The starting design is a 70-residue minibinder that lays two helices and the loop between them against its target, a DUF1858 domain-containing protein from Stappiaceae.

Target sequence: MVTILRGPVCAETILDGMMETYKETIPVFIRRKMRCIGCPIAHLHDVREACEEHHVPLEEFLSDVNRAILGARGKMP

Starting design: SGSPSSYLEKIFKQLKLIVEEAEEIDPEDIKWVLEWMIEWAEEFTDDPEFIEELKKEMEEIVDKIEEKKG

Folding the sequences together gives this model.
């Protein structure tokens, strides 16, 4: 049985659209020292490629960004 | 391909996002991420007036964040 991580971001999500849509992901990129912010080709790369290039475990990164997004948006009255 | 002005608009938009998320970012990390954003911009434009304007915007961002230190 395989548990699939569920959230708005997946391995195929394009970086610049992700950061524009979910600003909560910006601190995650910065904390993990990923040089995606300001990158001129961020519209051509996805999360899997960014994690490979920066040696960040993909599932840990996805958990971090989706937790940040859902935490911010799951805040209920 | 994108124009230089389109890329620079993206940088300014991302600077705004950094300011909005500043409370979640280590202050020292803000400084070095701004420095590498300048390095990216300098590789893509030869316009010294635009680079200077970008640096001034970044100094304002640092000042705003430092005002929160008490």
């Amino acid at each position: 049985m395989v548990t699939i991580l569920r959230g708005p971001v997946c391995a195929e999500t394009i970086l610049d659209g992700m950061m524009e849509t979910y600003k909560e992901t910006i601190p995650v990129f910065i904390r993990r020292k990923m040089r995606c912010i300001g990158c001129p080709i961020a519209h051509l790369h996805d999360v899997r490629e960014a994690c490979e290039e920066h040696h960040v475990p993909l599932e840990e990164f996805l958990s971090d960004v989706n937790r940040a997004i859902l935490g911010a948006r799951g805040k209920m009255p | 391909s994108g124009s230089p002005s389109s890329y620079l608009e993206k940088i300014f938009k991302q600077l705004k996002l950094i300011v909005e998320e500043a409370e979640e970012i280590d202050p020292e990390d803000i400084k070095w991420v701004l420095e590498w954003m300048i390095e990216w911009a300098e590789e893509f434009t030869d316009d010294p007036e635009f680079i200077e304007e970008l640096k001034k915007e970044m100094e304002e961002i640092v000042d705003k964040i430092e005002e929160k230190k008490g």

The binder's first helix runs from Tyr7, beside target Gly38 and Pro40, past target Asp16 and Lys23 to target Pro27. In the loop, binder Ile25 rests against target Pro27 and Ile30. The second helix returns along the target loop that stretches from Lys33 to Pro40. All structures and binding outcomes here are computed predictions, with no affinity measurements behind them.

## Lys13 to serine

Q: What does K13S, a shorter and uncharged side chain in the first helix, do to binding?

A: Predicted binding stays about the same, and the starting design is retained. Binder Lys13 lies against target Glu20, while serine has no lasting contact with the target. That contact seems to be worth little in this design.

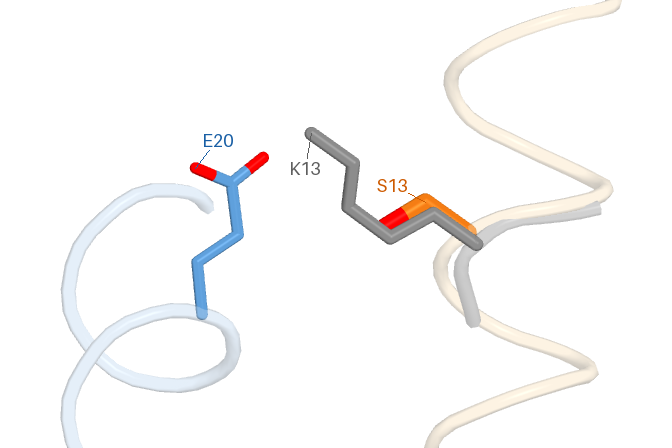
K13S near target Glu20, with the old side chain in gray, the new one in orange and the target in blue. Dashes in these pictures mark polar contacts in a single prediction; a bond that most other predictions lack is treated as absent in the text.

## Glu24 to leucine

Q: How does the hydrophobic substitution E24L fare at the end of the first helix?

A: The mutant is about level by the score and is not kept. Leucine touches target Pro27 just as glutamate does, and binder Lys13 gains a salt bridge to target Glu20. Neither the greasier side chain nor the new charge pair brings an evident benefit.

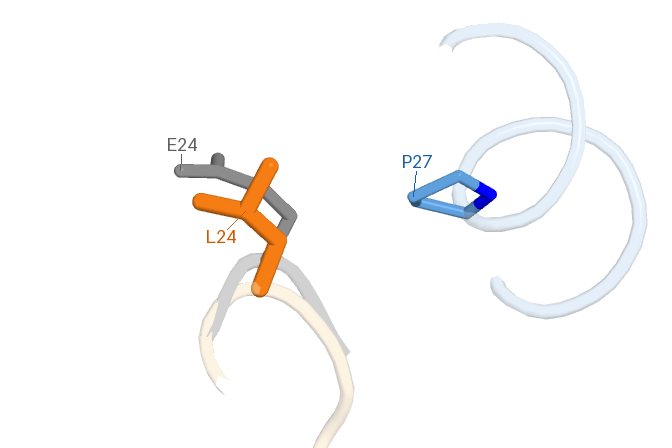
E24L beside target Pro27.

## Asp29 to tryptophan

Q: What happens when D29W puts a large ring early in the second helix?

A: Computed binding goes down sharply. Binder Asp29 sits against target Ile30 and forms a salt bridge with target Lys33. The mutant cannot be placed reliably on the target, so its contacts are unknown, but lost charge and added bulk are both plausible causes.

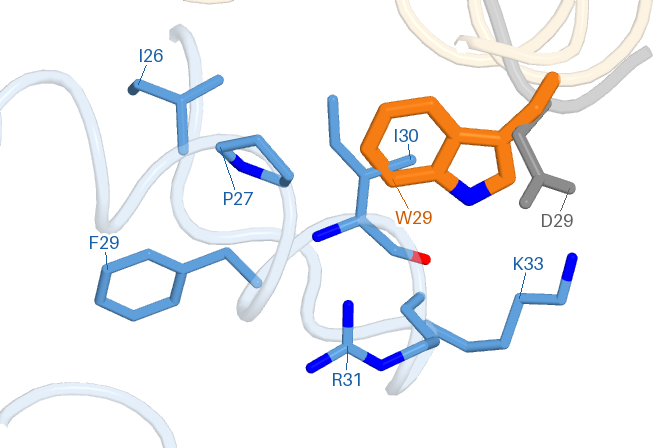
D29W laid onto the earlier design's pose, near target Pro27, Ile30 and Lys33.

## Gln14 to phenylalanine

Q: Does Q14F, in the middle of the first helix, change the prediction?

A: It makes no appreciable difference, so glutamine stays. Binder Gln14 touches target Ile37 and hydrogen-bonds to the backbone of target Gly38. Phenylalanine gives up that bond but reaches target Met19 and Glu20 as well as Ile37. Elsewhere the first helix gains contacts and the second loses some, so the changes may cancel.

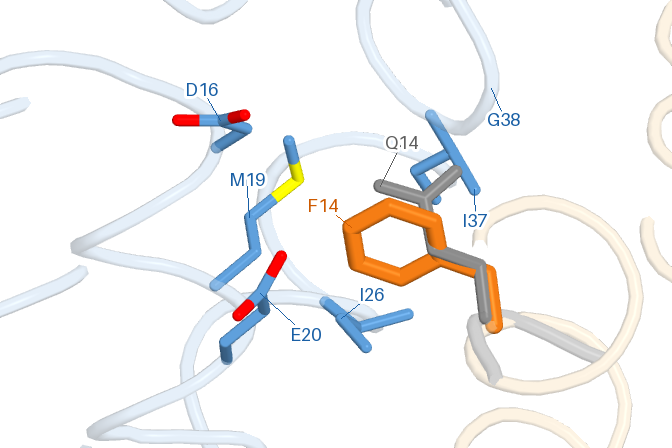
Q14F among target Met19, Glu20, Ile37 and Gly38.

## Trp32 to leucine

Q: What follows from W32L, a smaller hydrophobic residue in the second helix?

A: Computed binding is essentially unchanged, and tryptophan remains. Both side chains lean on target Lys33. Binder Trp36 now touches that lysine too, while binder Gln14 loses contact with target Ile37. In this setting the full ring appears dispensable.

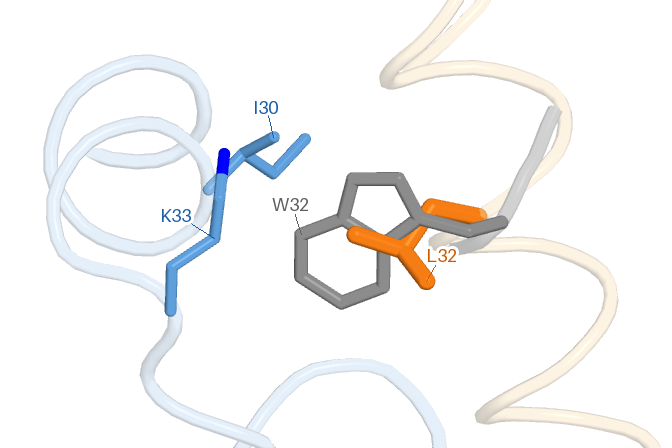
W32L with target Ile30 and Lys33.

## Ile18 to serine

Q: How does the design respond to I18S, a small polar residue in the first helix?

A: It is predicted to bind far more weakly. Binder Ile18 only grazes target Ile26 and Ile37, yet with serine no dependable arrangement of the complex emerges. Direct contacts explain little here; isoleucine may support the binder's fold or shield the interface from water.

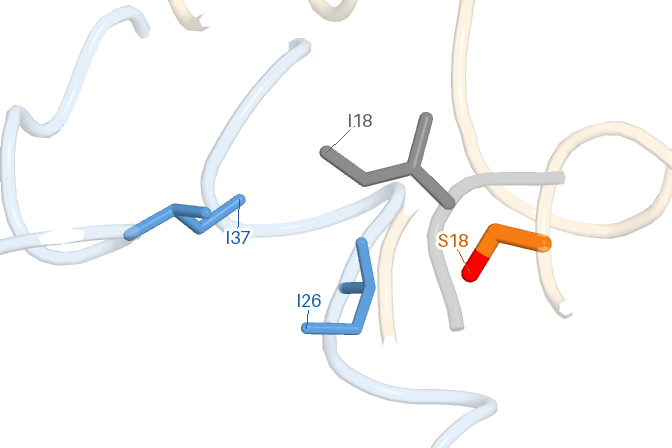
I18S laid onto the earlier design's pose, with target Ile26 and Ile37.

## Trp36 to asparagine

Q: What about W36N, which trades a ring for a small amide in the second helix?

A: This mutant is predicted to bind better and becomes the best design so far. Binder Trp36 contacts target Met34 and Arg35 and hydrogen-bonds to the backbone of target Ile37. Asparagine keeps only the Arg35 contact, but binder Trp32 now settles against target Ile30 and Arg35. Removing one ring may let its neighbour, a helical turn away, fit more closely.

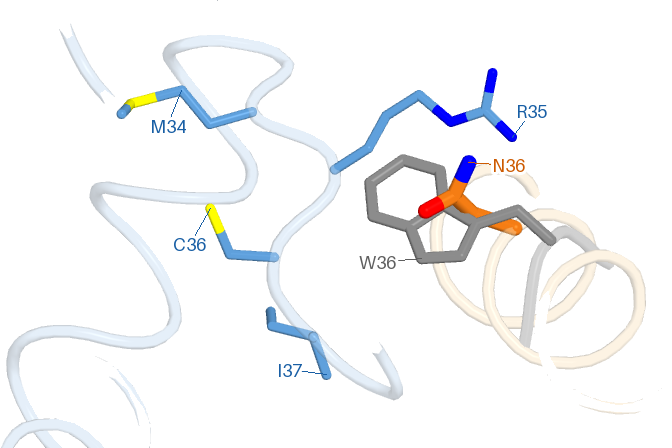
W36N alongside target Met34, Arg35 and Ile37.

## Lys13 to arginine

Q: With W36N in place, does the charge-preserving K13R matter?

A: It is predicted to strengthen binding and is carried forward. In this background, either lysine or arginine forms a salt bridge with target Glu20. The new contacts are nearby: binder Lys10 lies against target Asp16, and binder Gln14 hydrogen-bonds to it. Since serine makes little difference in the starting design, the benefit may come from these neighbours more than from the bridge itself.

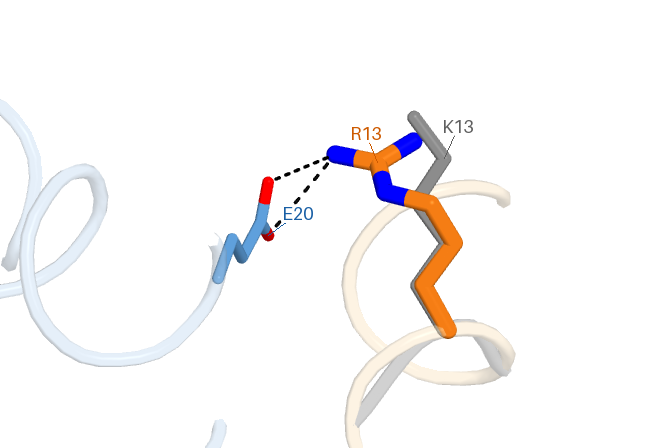
K13R next to target Glu20.

## Ile11 to leucine

Q: What does I11L, which moves a side-chain branch in the first helix, do to the W36N+K13R design?

A: Computed binding goes up, making W36N+K13R+I11L the best design so far. Binder Ile11 scarcely reaches target Gly38, whereas leucine rests against it. Glycine leaves its backbone exposed, and a side chain that branches farther out probably covers that surface better.

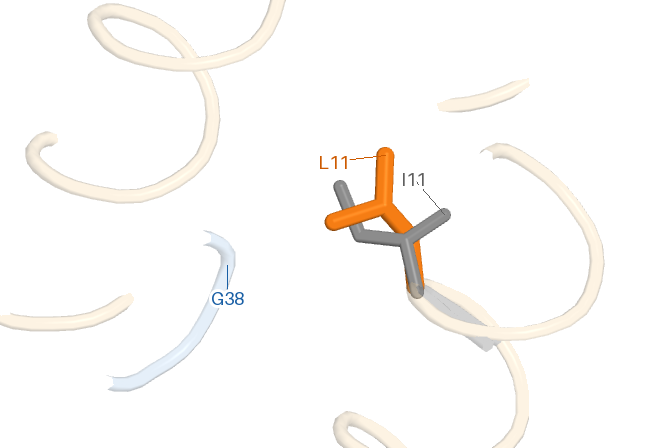
I11L beside target Gly38.

## Met37 to arginine

Q: How does M37R, a new positive charge in the second helix, compare with that design?

A: It is far inferior by the score. Binder Met37 makes a hydrophobic contact with target Ile37, while the mutant's position on the target is uncertain. A likely cost is burying a charge against a nonpolar surface, with the positive target Arg35 close by.

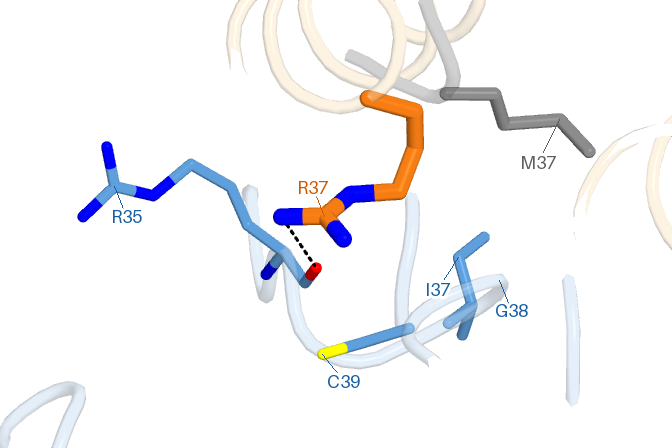
M37R with target Arg35, Ile37, Gly38 and Cys39.

## Glu39 to arginine

Q: What is the effect of reversing a charge in the second helix with E39R?

A: The mutant is predicted to bind worse. In the best design so far, binder Glu39 forms a salt bridge with target Arg35. Arginine finds no stable partner on the target, and the hydrogen bond from binder Gln14 to target Asp16 also goes. Replacing an attractive pair with like charges probably accounts for the decline.

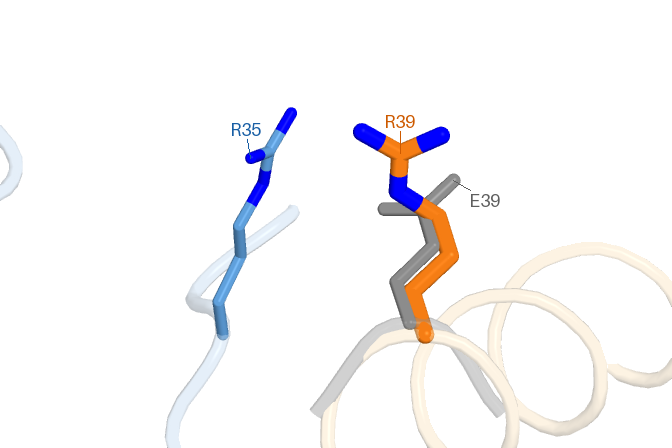
E39R near target Arg35.

## Trp40 to tyrosine

Q: What happens when W40Y swaps one aromatic residue for another in the second helix?

A: The swap is predicted to weaken binding greatly. Like binder Trp40, tyrosine hydrogen-bonds to the backbone of target Arg35 and covers target Gly38, Cys39 and Pro40; it even adds contact with Arg35. These local contacts do not explain the drop. Binder Lys10 and Gln14 both lose contacts with target Asp16, which may signal a shift in how the binder sits.

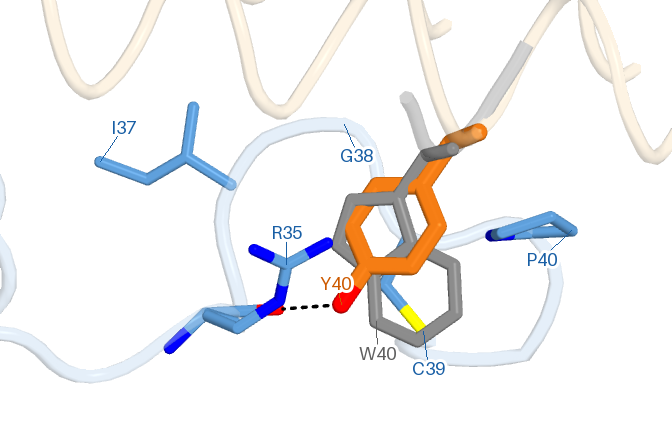
W40Y with target Arg35, Gly38, Cys39 and Pro40.

## Lys10 to arginine

Q: How does K10R, which keeps a positive charge in the first helix, turn out?

A: This mutant is predicted to bind much more weakly. Binder Lys10 lies along target Asp16, forms a salt bridge with it and hydrogen-bonds to the backbone of target Cys39. Arginine touches target Glu20 instead, and binder Gln14 loses its bond to Asp16. Lysine's compact tip seems to fit where arginine's broad one does not.

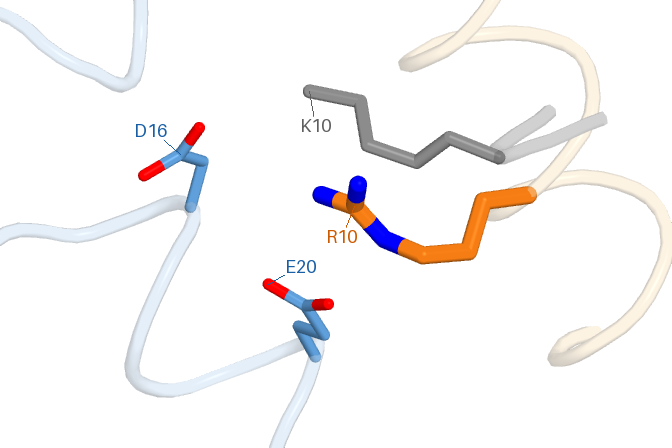
K10R with target Asp16 and Glu20, the old binder laid onto the new pose.

## Lys10 to glutamate

Q: And K10E, a negative charge at the same position?

A: Computed binding goes down steeply, and the modelled complex is too uncertain to read. Glutamate cannot donate lysine's hydrogen bond to target Cys39 and would probably repel target Asp16. Together with K10R, this suggests that the site selects for both charge and shape.

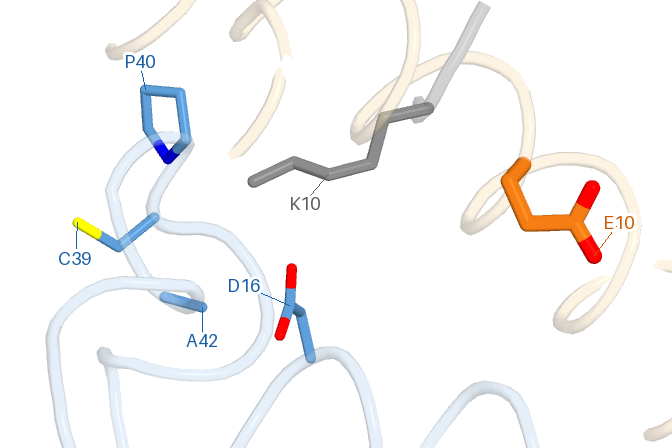
K10E with target Asp16, Cys39, Pro40 and Ala42.

## Phe12 to leucine

Q: What comes of F12L, a smaller hydrophobic residue in the first helix?

A: The result is far inferior by the score. Neither residue is in steady touch with the target, and the only contact lost is the bond from binder Gln14 to target Asp16. Phenylalanine may help hold the binder's helices in position, though the interface alone cannot show this.

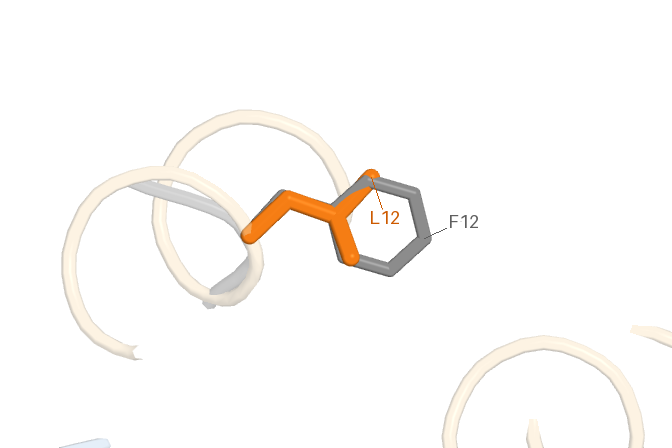
F12L, with no target residue close enough to be drawn.

## Trp32 to glutamate

Q: How does W32E, an acidic residue in the second helix, perform?

A: It is predicted to bind much worse. Binder Trp32 now spans target Ile30, Lys33 and Arg35, and glutamate holds none of them despite the positive charges on offer. Binder Gln14 and Met37 also lose target Ile37, and binder Asn36 loses its packing with target Arg35. Given that leucine is tolerated in the starting design, hydrophobic surface seems to be what counts here.

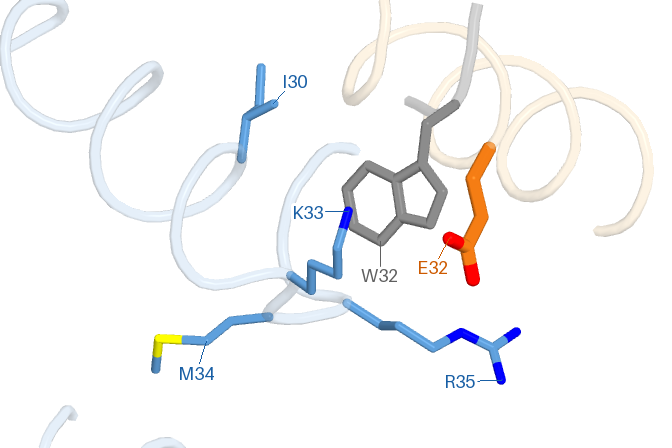
W32E among target Ile30, Lys33, Met34 and Arg35.

## Ile25 to asparagine

Q: What does the polar substitution I25N do in the binder's loop?

A: It is predicted to weaken binding severely. Asparagine keeps isoleucine's contacts with target Pro27 and Ile30 and adds a hydrogen bond to the Pro27 backbone. The first helix gains some contacts, but binder Glu20 loses its salt bridge to target Lys23, and binder Gln14 leaves target Ile37. An amide may be a poor match for this nonpolar patch, even with a hydrogen bond.

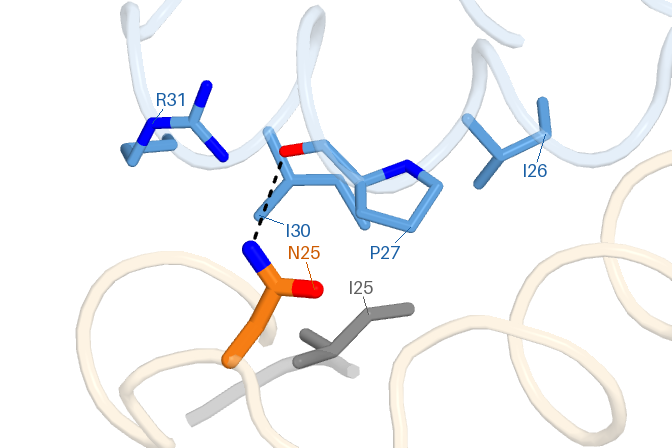
I25N near target Ile26, Pro27, Ile30 and Arg31.

## Trp40 to glutamine

Q: How does W40Q, a flexible amide in place of the ring, compare?

A: Computed binding goes down a long way. Glutamine hydrogen-bonds to the backbone of target Arg35 and Ile37 and still touches target Cys39, but it no longer covers target Gly38 and Pro40. Binder Gln14 loses contacts, and binder Glu39 loses its salt bridge. With tyrosine also faring poorly, tryptophan's particular size and shape appear to matter.

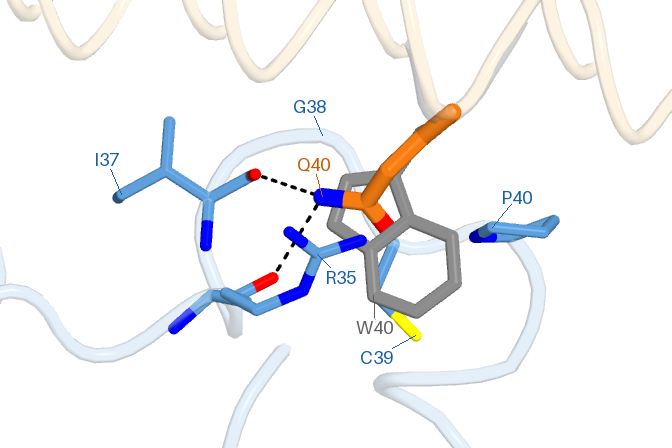
W40Q with target Arg35, Ile37, Gly38, Cys39 and Pro40.

## The final design

The best design overall is W36N+K13R+I11L. It is predicted to bind far more tightly than the starting design, and its interface is modelled with confidence.

Final sequence: SGSPSSYLEKLFRQLKLIVEEAEEIDPEDIKWVLENMIEWAEEFTDDPEFIEELKKEMEEIVDKIEEKKG

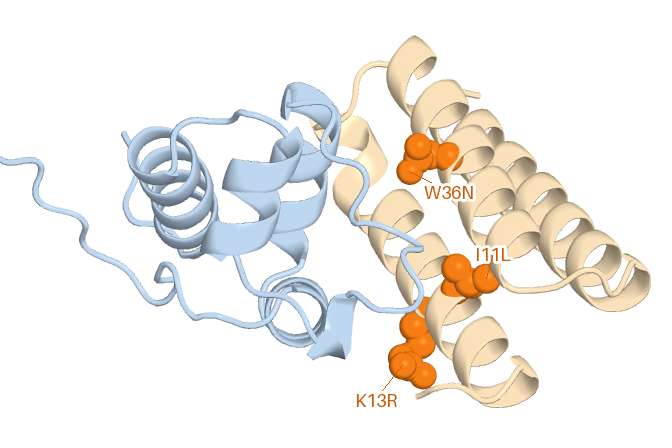
The final complex, with the target in pale blue, the binder in pale orange and the side chains of W36N+K13R+I11L as orange spheres.

## What this target wants

The predictions favor a binder that covers the target loop from Arg35 to Pro40 and hydrogen-bonds to its backbone. Binder Trp40 does both, supported by Tyr7, Leu11, Gln14 and Phe44. They also favor nonpolar side chains at binder positions 25, 32 and 37, facing the surface formed by target Pro27, Ile30 and Ile37. At binder position 36, asparagine is preferred to tryptophan, perhaps because it leaves room for Trp32.

Around this centre, the predictions favor matched charges: binder Lys10 with target Asp16, binder Asp29 with target Lys33, and binder Glu39 with target Arg35. Arginine is favored at binder position 13, possibly for an indirect effect, since it is not among the steady contacts in the final model.

The changes to avoid are polar or charged residues at those nonpolar positions, loss of those charge pairs, and even conservative replacement of binder Lys10 or Trp40. Binder Phe12 and Ile18 are also best kept: they have little or no contact with the target, yet shrinking either greatly weakens predicted binding.